# A nanobody interface on a MarR family transcriptional regulator

A loop aspartate distinguishes this site on the target, a MarR family transcriptional regulator: it offers the starting nanobody both a backbone hydrogen bond and a salt bridge. All structures and binding outcomes described here are computed rather than measured.

Target sequence: MTIYIQRIYDDTQIEGIRILVDRVWPRGISKDKANLDYWLKDIAPTSHLRKWFNHDPQLYAAFTEKYKKELRENEQQRQAFDELKSIIKQSNQDIVLLFGSKDKDHNQAVVLQNSFY

Starting nanobody: QVQLVETGGGLVQPGGSLRLSCTASGFDLENARNNWVRQAPGKGLEWLSSIAAMGASTTYADSVKGRFTISRDNAKNTLYLQMNSLQPDDTAVYFCARGPAPGRLGGLLYWGQGTQVTVSS

In silico complex, binder last:
């Protein structure tokens, strides 16, 4: 079982359990064509943390530590993270964490993927 | 405090129709794939239908395609199964379930208590 990350805007879809990890629905994505198994919107960084990060790669190390703290301490984010852990623990399929950001290397899906390796 | 409650089962004659409901509390139905499954007497679980998270994309088992329709009312947090042209072989306990298709997430699928459907003359 492999945990993939993929931009939801990519032309091809990786096969597996499809989980969107953005807080806000990605602009221009059809809900019917997305074919999601889950939208774990509460797992995403808070709006405050997202605005602070503002896609700045120089802030990514600090972003990672702040986001991990949110996942431990914020009740809604912790519950969503526990659900993700359970899906992964019991899955006999690959997992696909979907995100909208153009920066494939500096986003919340990378942080989540790394939590399991 | 997640709960799923199925209702709408009962006794119906062959060829009849029933509409099952499944009301969720403690979470939003629309943010995960929802399923209907059934268990006939002495049989294992049979997956019947699913509806994707956030959308209206649906899939059906061949045994019910064309007779059953899954739908979701997000405002009421309720999943439905419209069952038409019922036959004795459709007699079972019907469950709604949250998660991917059956057999993968047994511990993560939230199940209702089920509702009995009996098709008999």
């Amino acid at each position: 079982m492999t945990i993939y990350i993929q931009r939801i805007y990519d032309d091809t879809q990786i096969e597996g359990i499809r989980i969107l990890v953005d807080r806000v629905w990605p602009r221009g994505i059809s809900k019917d064509k997305a074919n999601l198994d889950y939208w774990l919107k509460d797992i995403a960084p808070t709006s405050h943390l997202r605005k602070w990060f503002n896609h700045d790669p120089q802030l990514y190390a600090a972003f990672t530590e702040k986001y991990k703290k949110e996942l431990r301490e914020n009740e809604q984010q912790r519950q969503a993270f526990d659900e993700l852990k359970s899906i992964i623990k019991q899955s006999n399929q690959d997992i696909v964490l979907l995100f909208g950001s153009k920066d494939k290397d500096h986003n919340q899906a990378v942080v989540l993927q790394n939590s399991f390796y | 405090q997640v709960q799923l409650v199925e209702t709408g089962g009962g006794l119906v004659q062959p060829g009849g129709s029933l509409r099952l409901s499944c009301t969720a509390s403690g979470f939003d139905l629309e943010n995960a794939r929802n399923n209907w499954v059934r268990q006939a007497p002495g049989k294992g679980l049979e997956w019947l239908s699913s509806i994707a998270a956030m959308g209206a994309s649906t899939t059906y088992a061949d045994s019910v395609k064309g007779r059953f329709t899954i739908s979701r009312d997000n405002a009421k947090n309720t999943l439905y199964l419209q069952m038409n042209s019922l036959q004795p072989d459709d007699t079972a306990v019907y469950f709604c379930a949250r998660g991917p298709a059956p057999g993968r997430l047994g511990g993560l699928l939230y199940w209702g208590q089920g509702t009995q459907v009996t098709v008999s003359s």

Numbering is sequential along each chain rather than by an antibody scheme, and residues belong to the binder unless labelled as the target's. Each variant derives from the best design so far, called the parent sequence.

Initially, R33 in the first binding loop, CDR1, engages that aspartate, target D37. N31 and A53 pair backbones with target W39 and L36, respectively. In CDR2, M54 rests against target W25, K31 and W39, while R98 in CDR3 forms a salt bridge with target E83.

## CDR3 near target Y38

With G99A, the binder is predicted to grip the target less well. Both residues only graze target Y38, but that ring loses P100 as a packing partner and gains R98. The added methyl may disturb the loop's shape, and G99 stays.

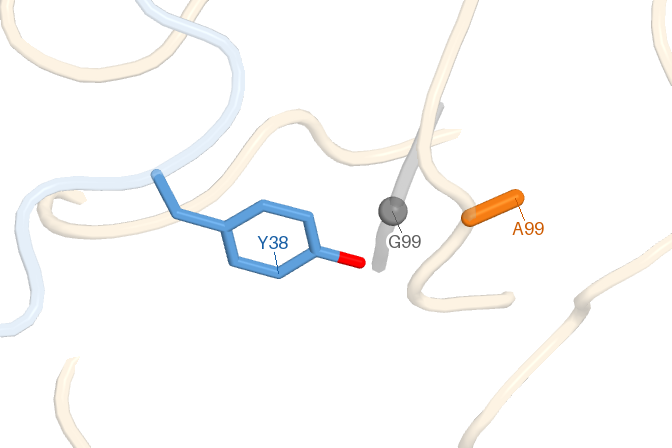
G99A beside target Y38, with the old side chain gray, the new one orange and the target blue. The close-ups each come from a single predicted structure, whose polar contacts are dashed; only those that persist from model to model count as bonds in the text.

The P100W + R104N variant is set against the parent sequence, and its predicted binding is far superior. Proline's packing with target I17 and Y38 gives way to tryptophan lying against target D37, with a backbone hydrogen bond to target Y38. R104 scarcely reaches target N92 and Q93, whereas N104 hydrogen-bonds to the backbone of target Q90. P102 also gains contact with target Q93. Both changes carry forward, their separate contributions unresolved.

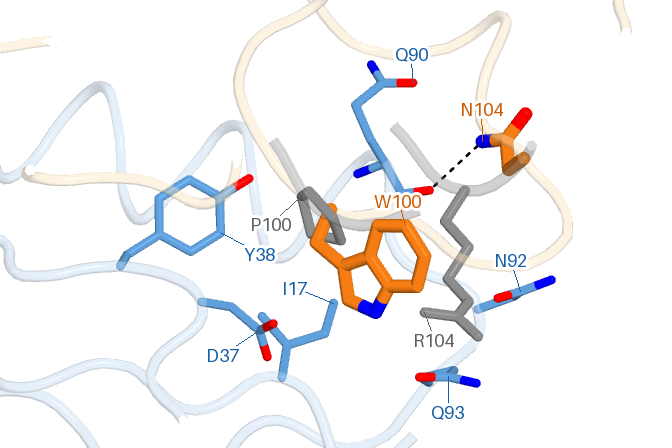
P100W + R104N with target I17, D37, Y38, Q90, N92 and Q93.

## CDR2 and the base of CDR3

Checked in silico, A52R + A56S looks like an upgrade. A52 only brushes target L36, but R52 packs against target N35, bonds to its backbone and adds a second salt bridge to target D37. S56 keeps a backbone hydrogen bond to target D32 and adds another through its hydroxyl. Both plausibly complement this acidic stretch, and both enter the parent sequence.

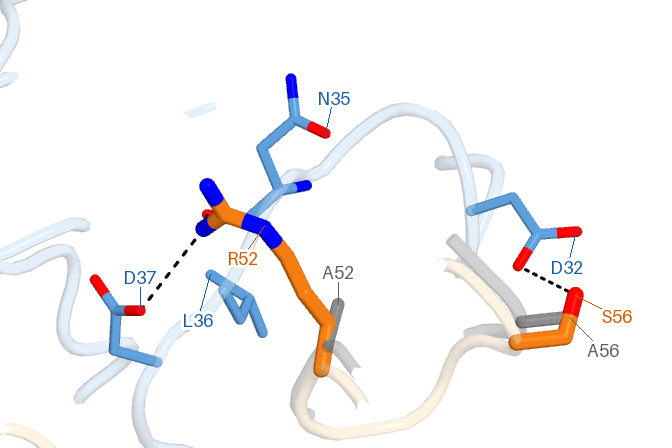
A52R + A56S with target D32, N35, L36 and D37.

Mutant M54F + R98H shows greatly diminished predicted binding and is discarded. F54 touches the same residues as methionine, but the shorter, mostly neutral H98 loses the salt bridge to target E83. R52 also loses its bridge to target D37. These lost charge pairs may explain the decline, although neither change is isolated.

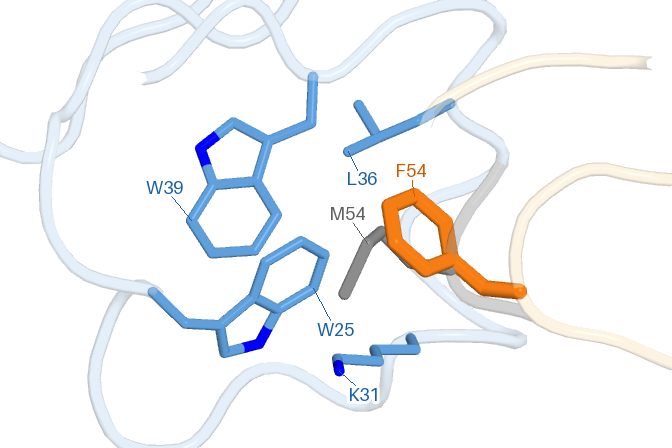
M54F with target W25, K31, L36 and W39.

## CDR3 and the surface around target W39

In the W100P + G107A variant, the modelled interaction is weakened. Proline returns to target I17 and Y38, giving up tryptophan's backbone hydrogen bond, and P102 leaves target Q93. A107 makes fuller contact with target Q90 than glycine does, yet the pair is not retained.

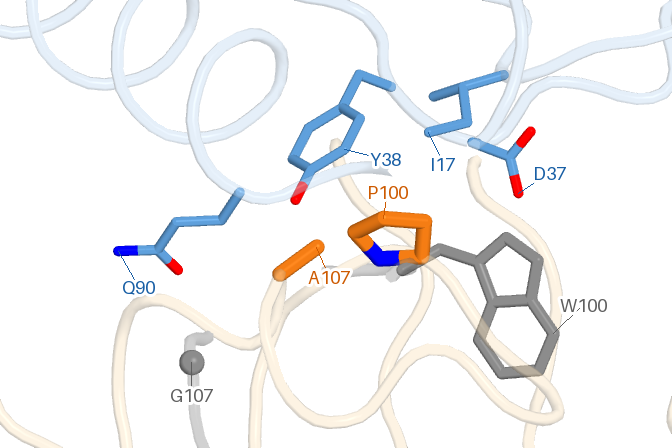
W100P + G107A with target I17, D37, Y38 and Q90.

The N31F + M54W variant is expected to bind far less strongly and is dropped. F31 keeps the backbone bond to target W39 and packs against target W39 and K41. W54 retains methionine's partners, while R33 loses packing with target D37. The contacts hardly explain so large a decline, though the bulky rings may fit poorly.

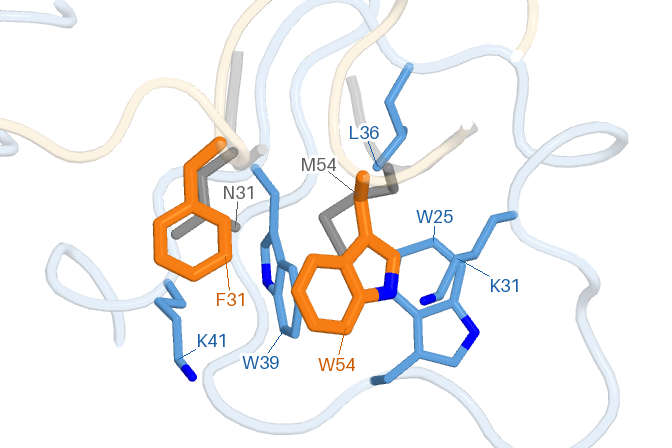
N31F + M54W with target W25, K31, L36, W39 and K41.

With N31R + N104D, the predicted grip is about the same, so the parent sequence stands. R31 gains a salt bridge to target D42 but approaches the like charge of target K41. D104 touches target N92 instead of hydrogen-bonding to target Q90, and W100 loses its backbone bond. Gains and losses may cancel.

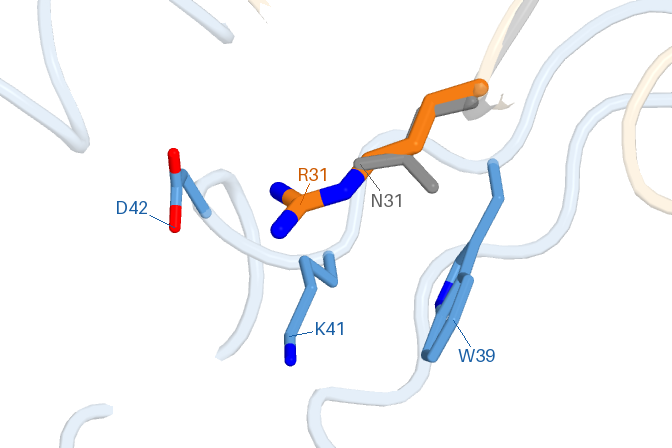
N31R with target W39, K41 and D42.

The W100H variant is compared with the parent sequence, and its computed binding is inferior. Histidine contacts target I17 and hydrogen-bonds to target D37 and Q93, but the backbone bond to target Y38 disappears, as does the packing of P102. The new polar bonds may not repay the cost of shedding water, and W100 stays.

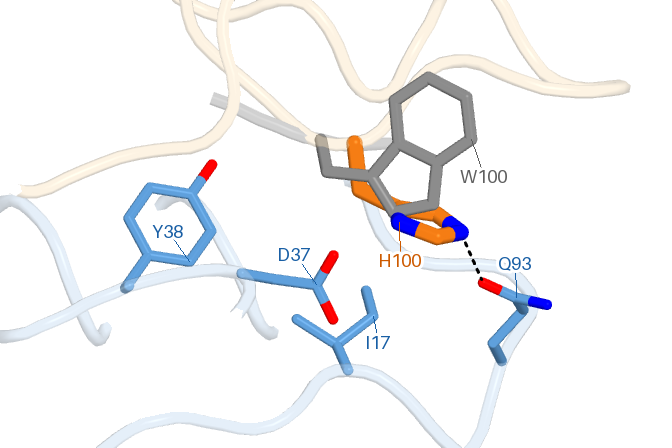
W100H with target I17, D37, Y38 and Q93.

## CDR1 and the surface around target Q90

Assessed in silico, A32F looks like an improvement and is carried forward. Alanine contacts target Y38 alone, whereas phenylalanine spans target Y38 and L40, probably burying more hydrophobic surface. L109 also settles against target E83.

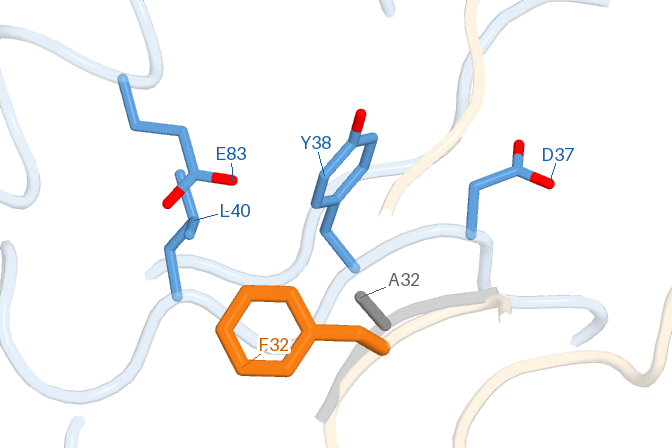
A32F with target D37, Y38, L40 and E83.

Mutant W100P + N104Y roughly preserves predicted binding and is not adopted. Proline exchanges tryptophan's contacts for packing with target I17, Y38 and I87. Tyrosine replaces asparagine's hydrogen bond to target Q90 with one to that residue's backbone, and touches target N92. The two arrangements appear comparable.

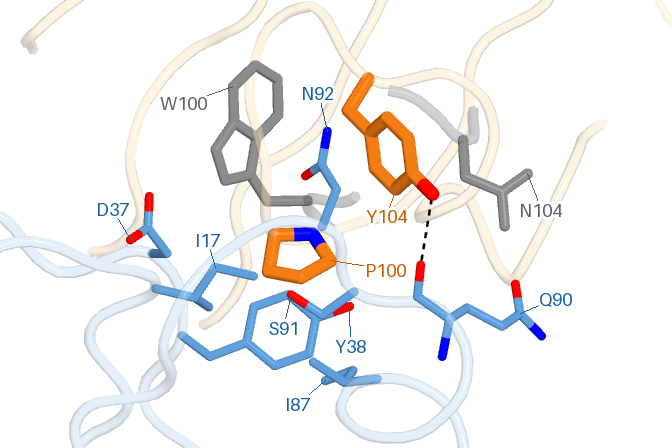
W100P + N104Y with target I17, D37, Y38, I87, Q90 and N92.

In the R33K + G107K variant, the modelled interaction is greatly weakened, and neither change is kept. K33 reproduces each kind of contact arginine makes with target D37. K107 lies against target Q90, which glycine barely reaches, and L109 leaves target E83. These modest differences do not explain the size of the loss.

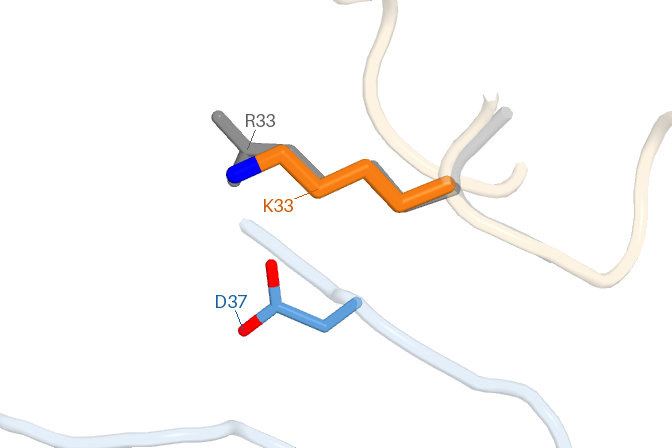
R33K with target D37.

The F32A + N104S variant is predicted to bind much less strongly and is set aside. Alanine gives up target L40, serine has no stable contact to replace the bond to target Q90, and L109 leaves target E83. This agrees with the earlier benefit of F32, although N104S may contribute.

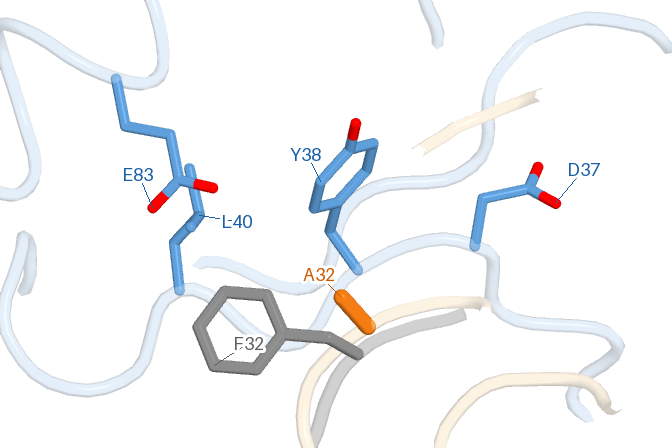
F32A with target D37, Y38, L40 and E83.

## The target D37 loop and its surroundings

With F32L + R52T, the predicted grip is far worse, and the parent sequence stands. The changes remove the ring spanning target Y38 and L40 and a charge paired with target D37. No reliable bound arrangement emerges, so new contacts cannot be assigned.

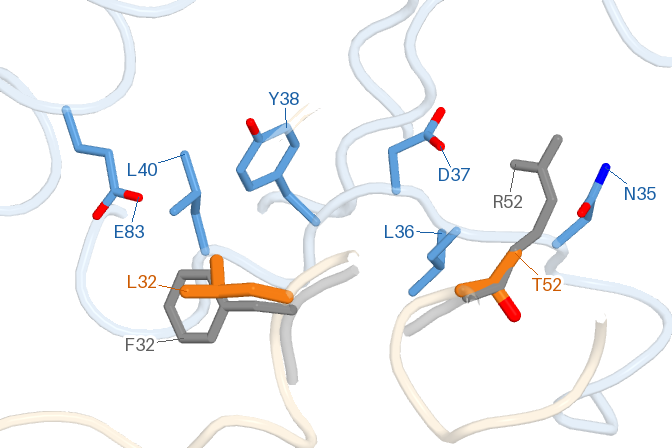
F32L + R52T with target N35, L36, D37, Y38 and L40.

The N104Y variant is set against the parent sequence, and its computed binding is essentially indistinguishable. Tyrosine only skims target Q90, suggesting that asparagine's hydrogen bond there is dispensable in this setting. N104 remains.

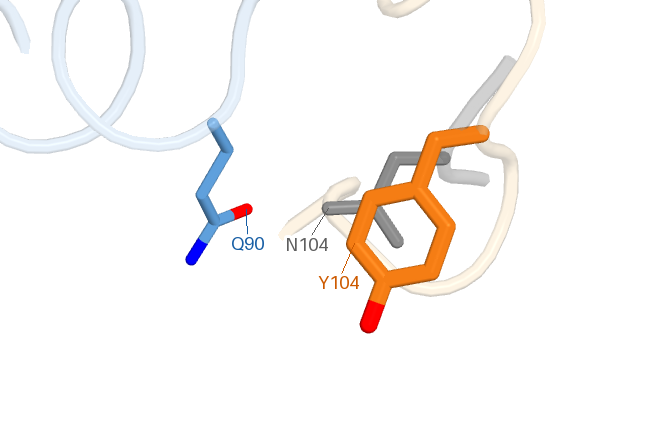
N104Y with target Q90.

Checked in silico, R52S + G55P looks like a large downgrade and is rejected. Serine loses arginine's salt bridge to target D37 and its contacts with target N35. Proline presses against target D32 and N35, where glycine makes little contact, and backbone pairing with target L36 shifts from A53 to M54. Lost charge, a constrained loop or both could be responsible.

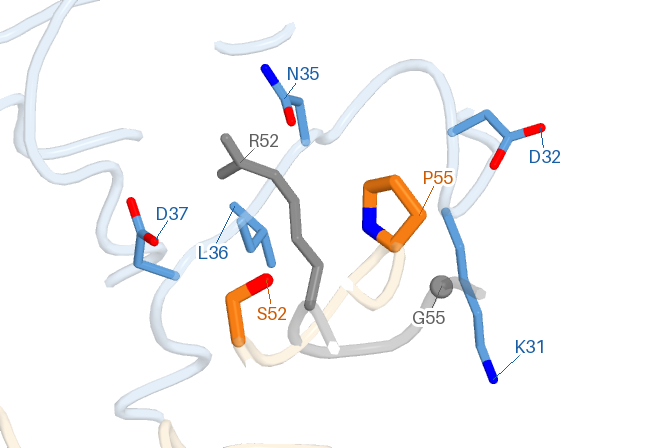
R52S + G55P with target K31, D32, N35, L36 and D37.

Mutant W100P leaves predicted binding about the same, so W100 remains. Packing with target I17, Y38 and I87, together with a new contact between A101 and target I17, may offset the loss of tryptophan's contacts. The earlier decline with W100P + G107A could therefore reflect G107A or the different parent sequence.

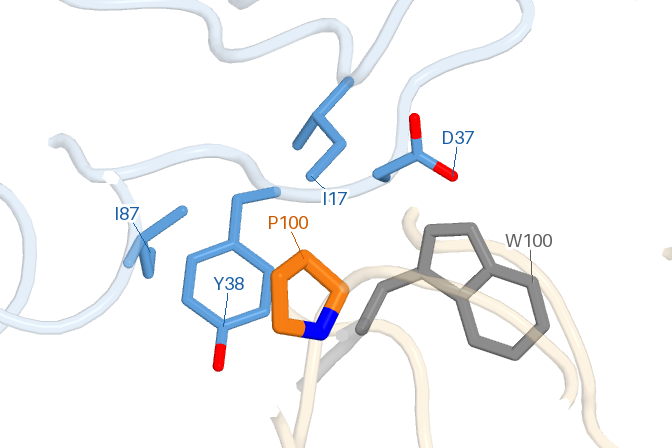
W100P with target I17, D37, Y38 and I87.

## The whole interface

The best design carries A32F + A52R + A56S + P100W + R104N. Its interface is confidently modelled, and its predicted binding is far better than that of the starting nanobody.

Final sequence: QVQLVETGGGLVQPGGSLRLSCTASGFDLENFRNNWVRQAPGKGLEWLSSIRAMGSSTTYADSVKGRFTISRDNAKNTLYLQMNSLQPDDTAVYFCARGWAPGNLGGLLYWGQGTQVTVSS

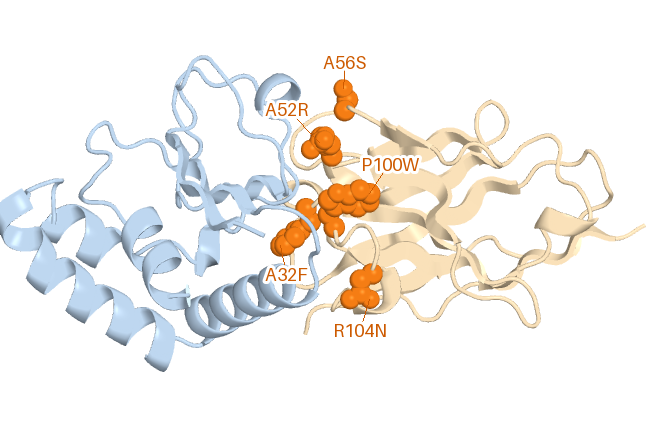
The final complex, with the target pale blue, the binder pale orange and side chains that differ from the start as orange spheres.

The predictions favor backbone pairing of binder positions 31, 33 and 53 with target W39, D37 and L36, respectively. Around this core, they favor arginines at 33 and 52 for target D37, arginine at 98 for target E83, serine at 56 for target D32 and flexible methionine at 54, although these preferences rest on paired changes. Phenylalanine at 32, covering target Y38 and L40, is the one individually isolated gain.

In the final background, position 100 accepts tryptophan or proline, and position 104 asparagine or tyrosine. The predictions disfavor alanine at 99 and histidine at 100. With less certain attribution, they also argue against aromatic rings at 54, replacing any of the three interface arginines, and substituting the glycines at 55 and 107.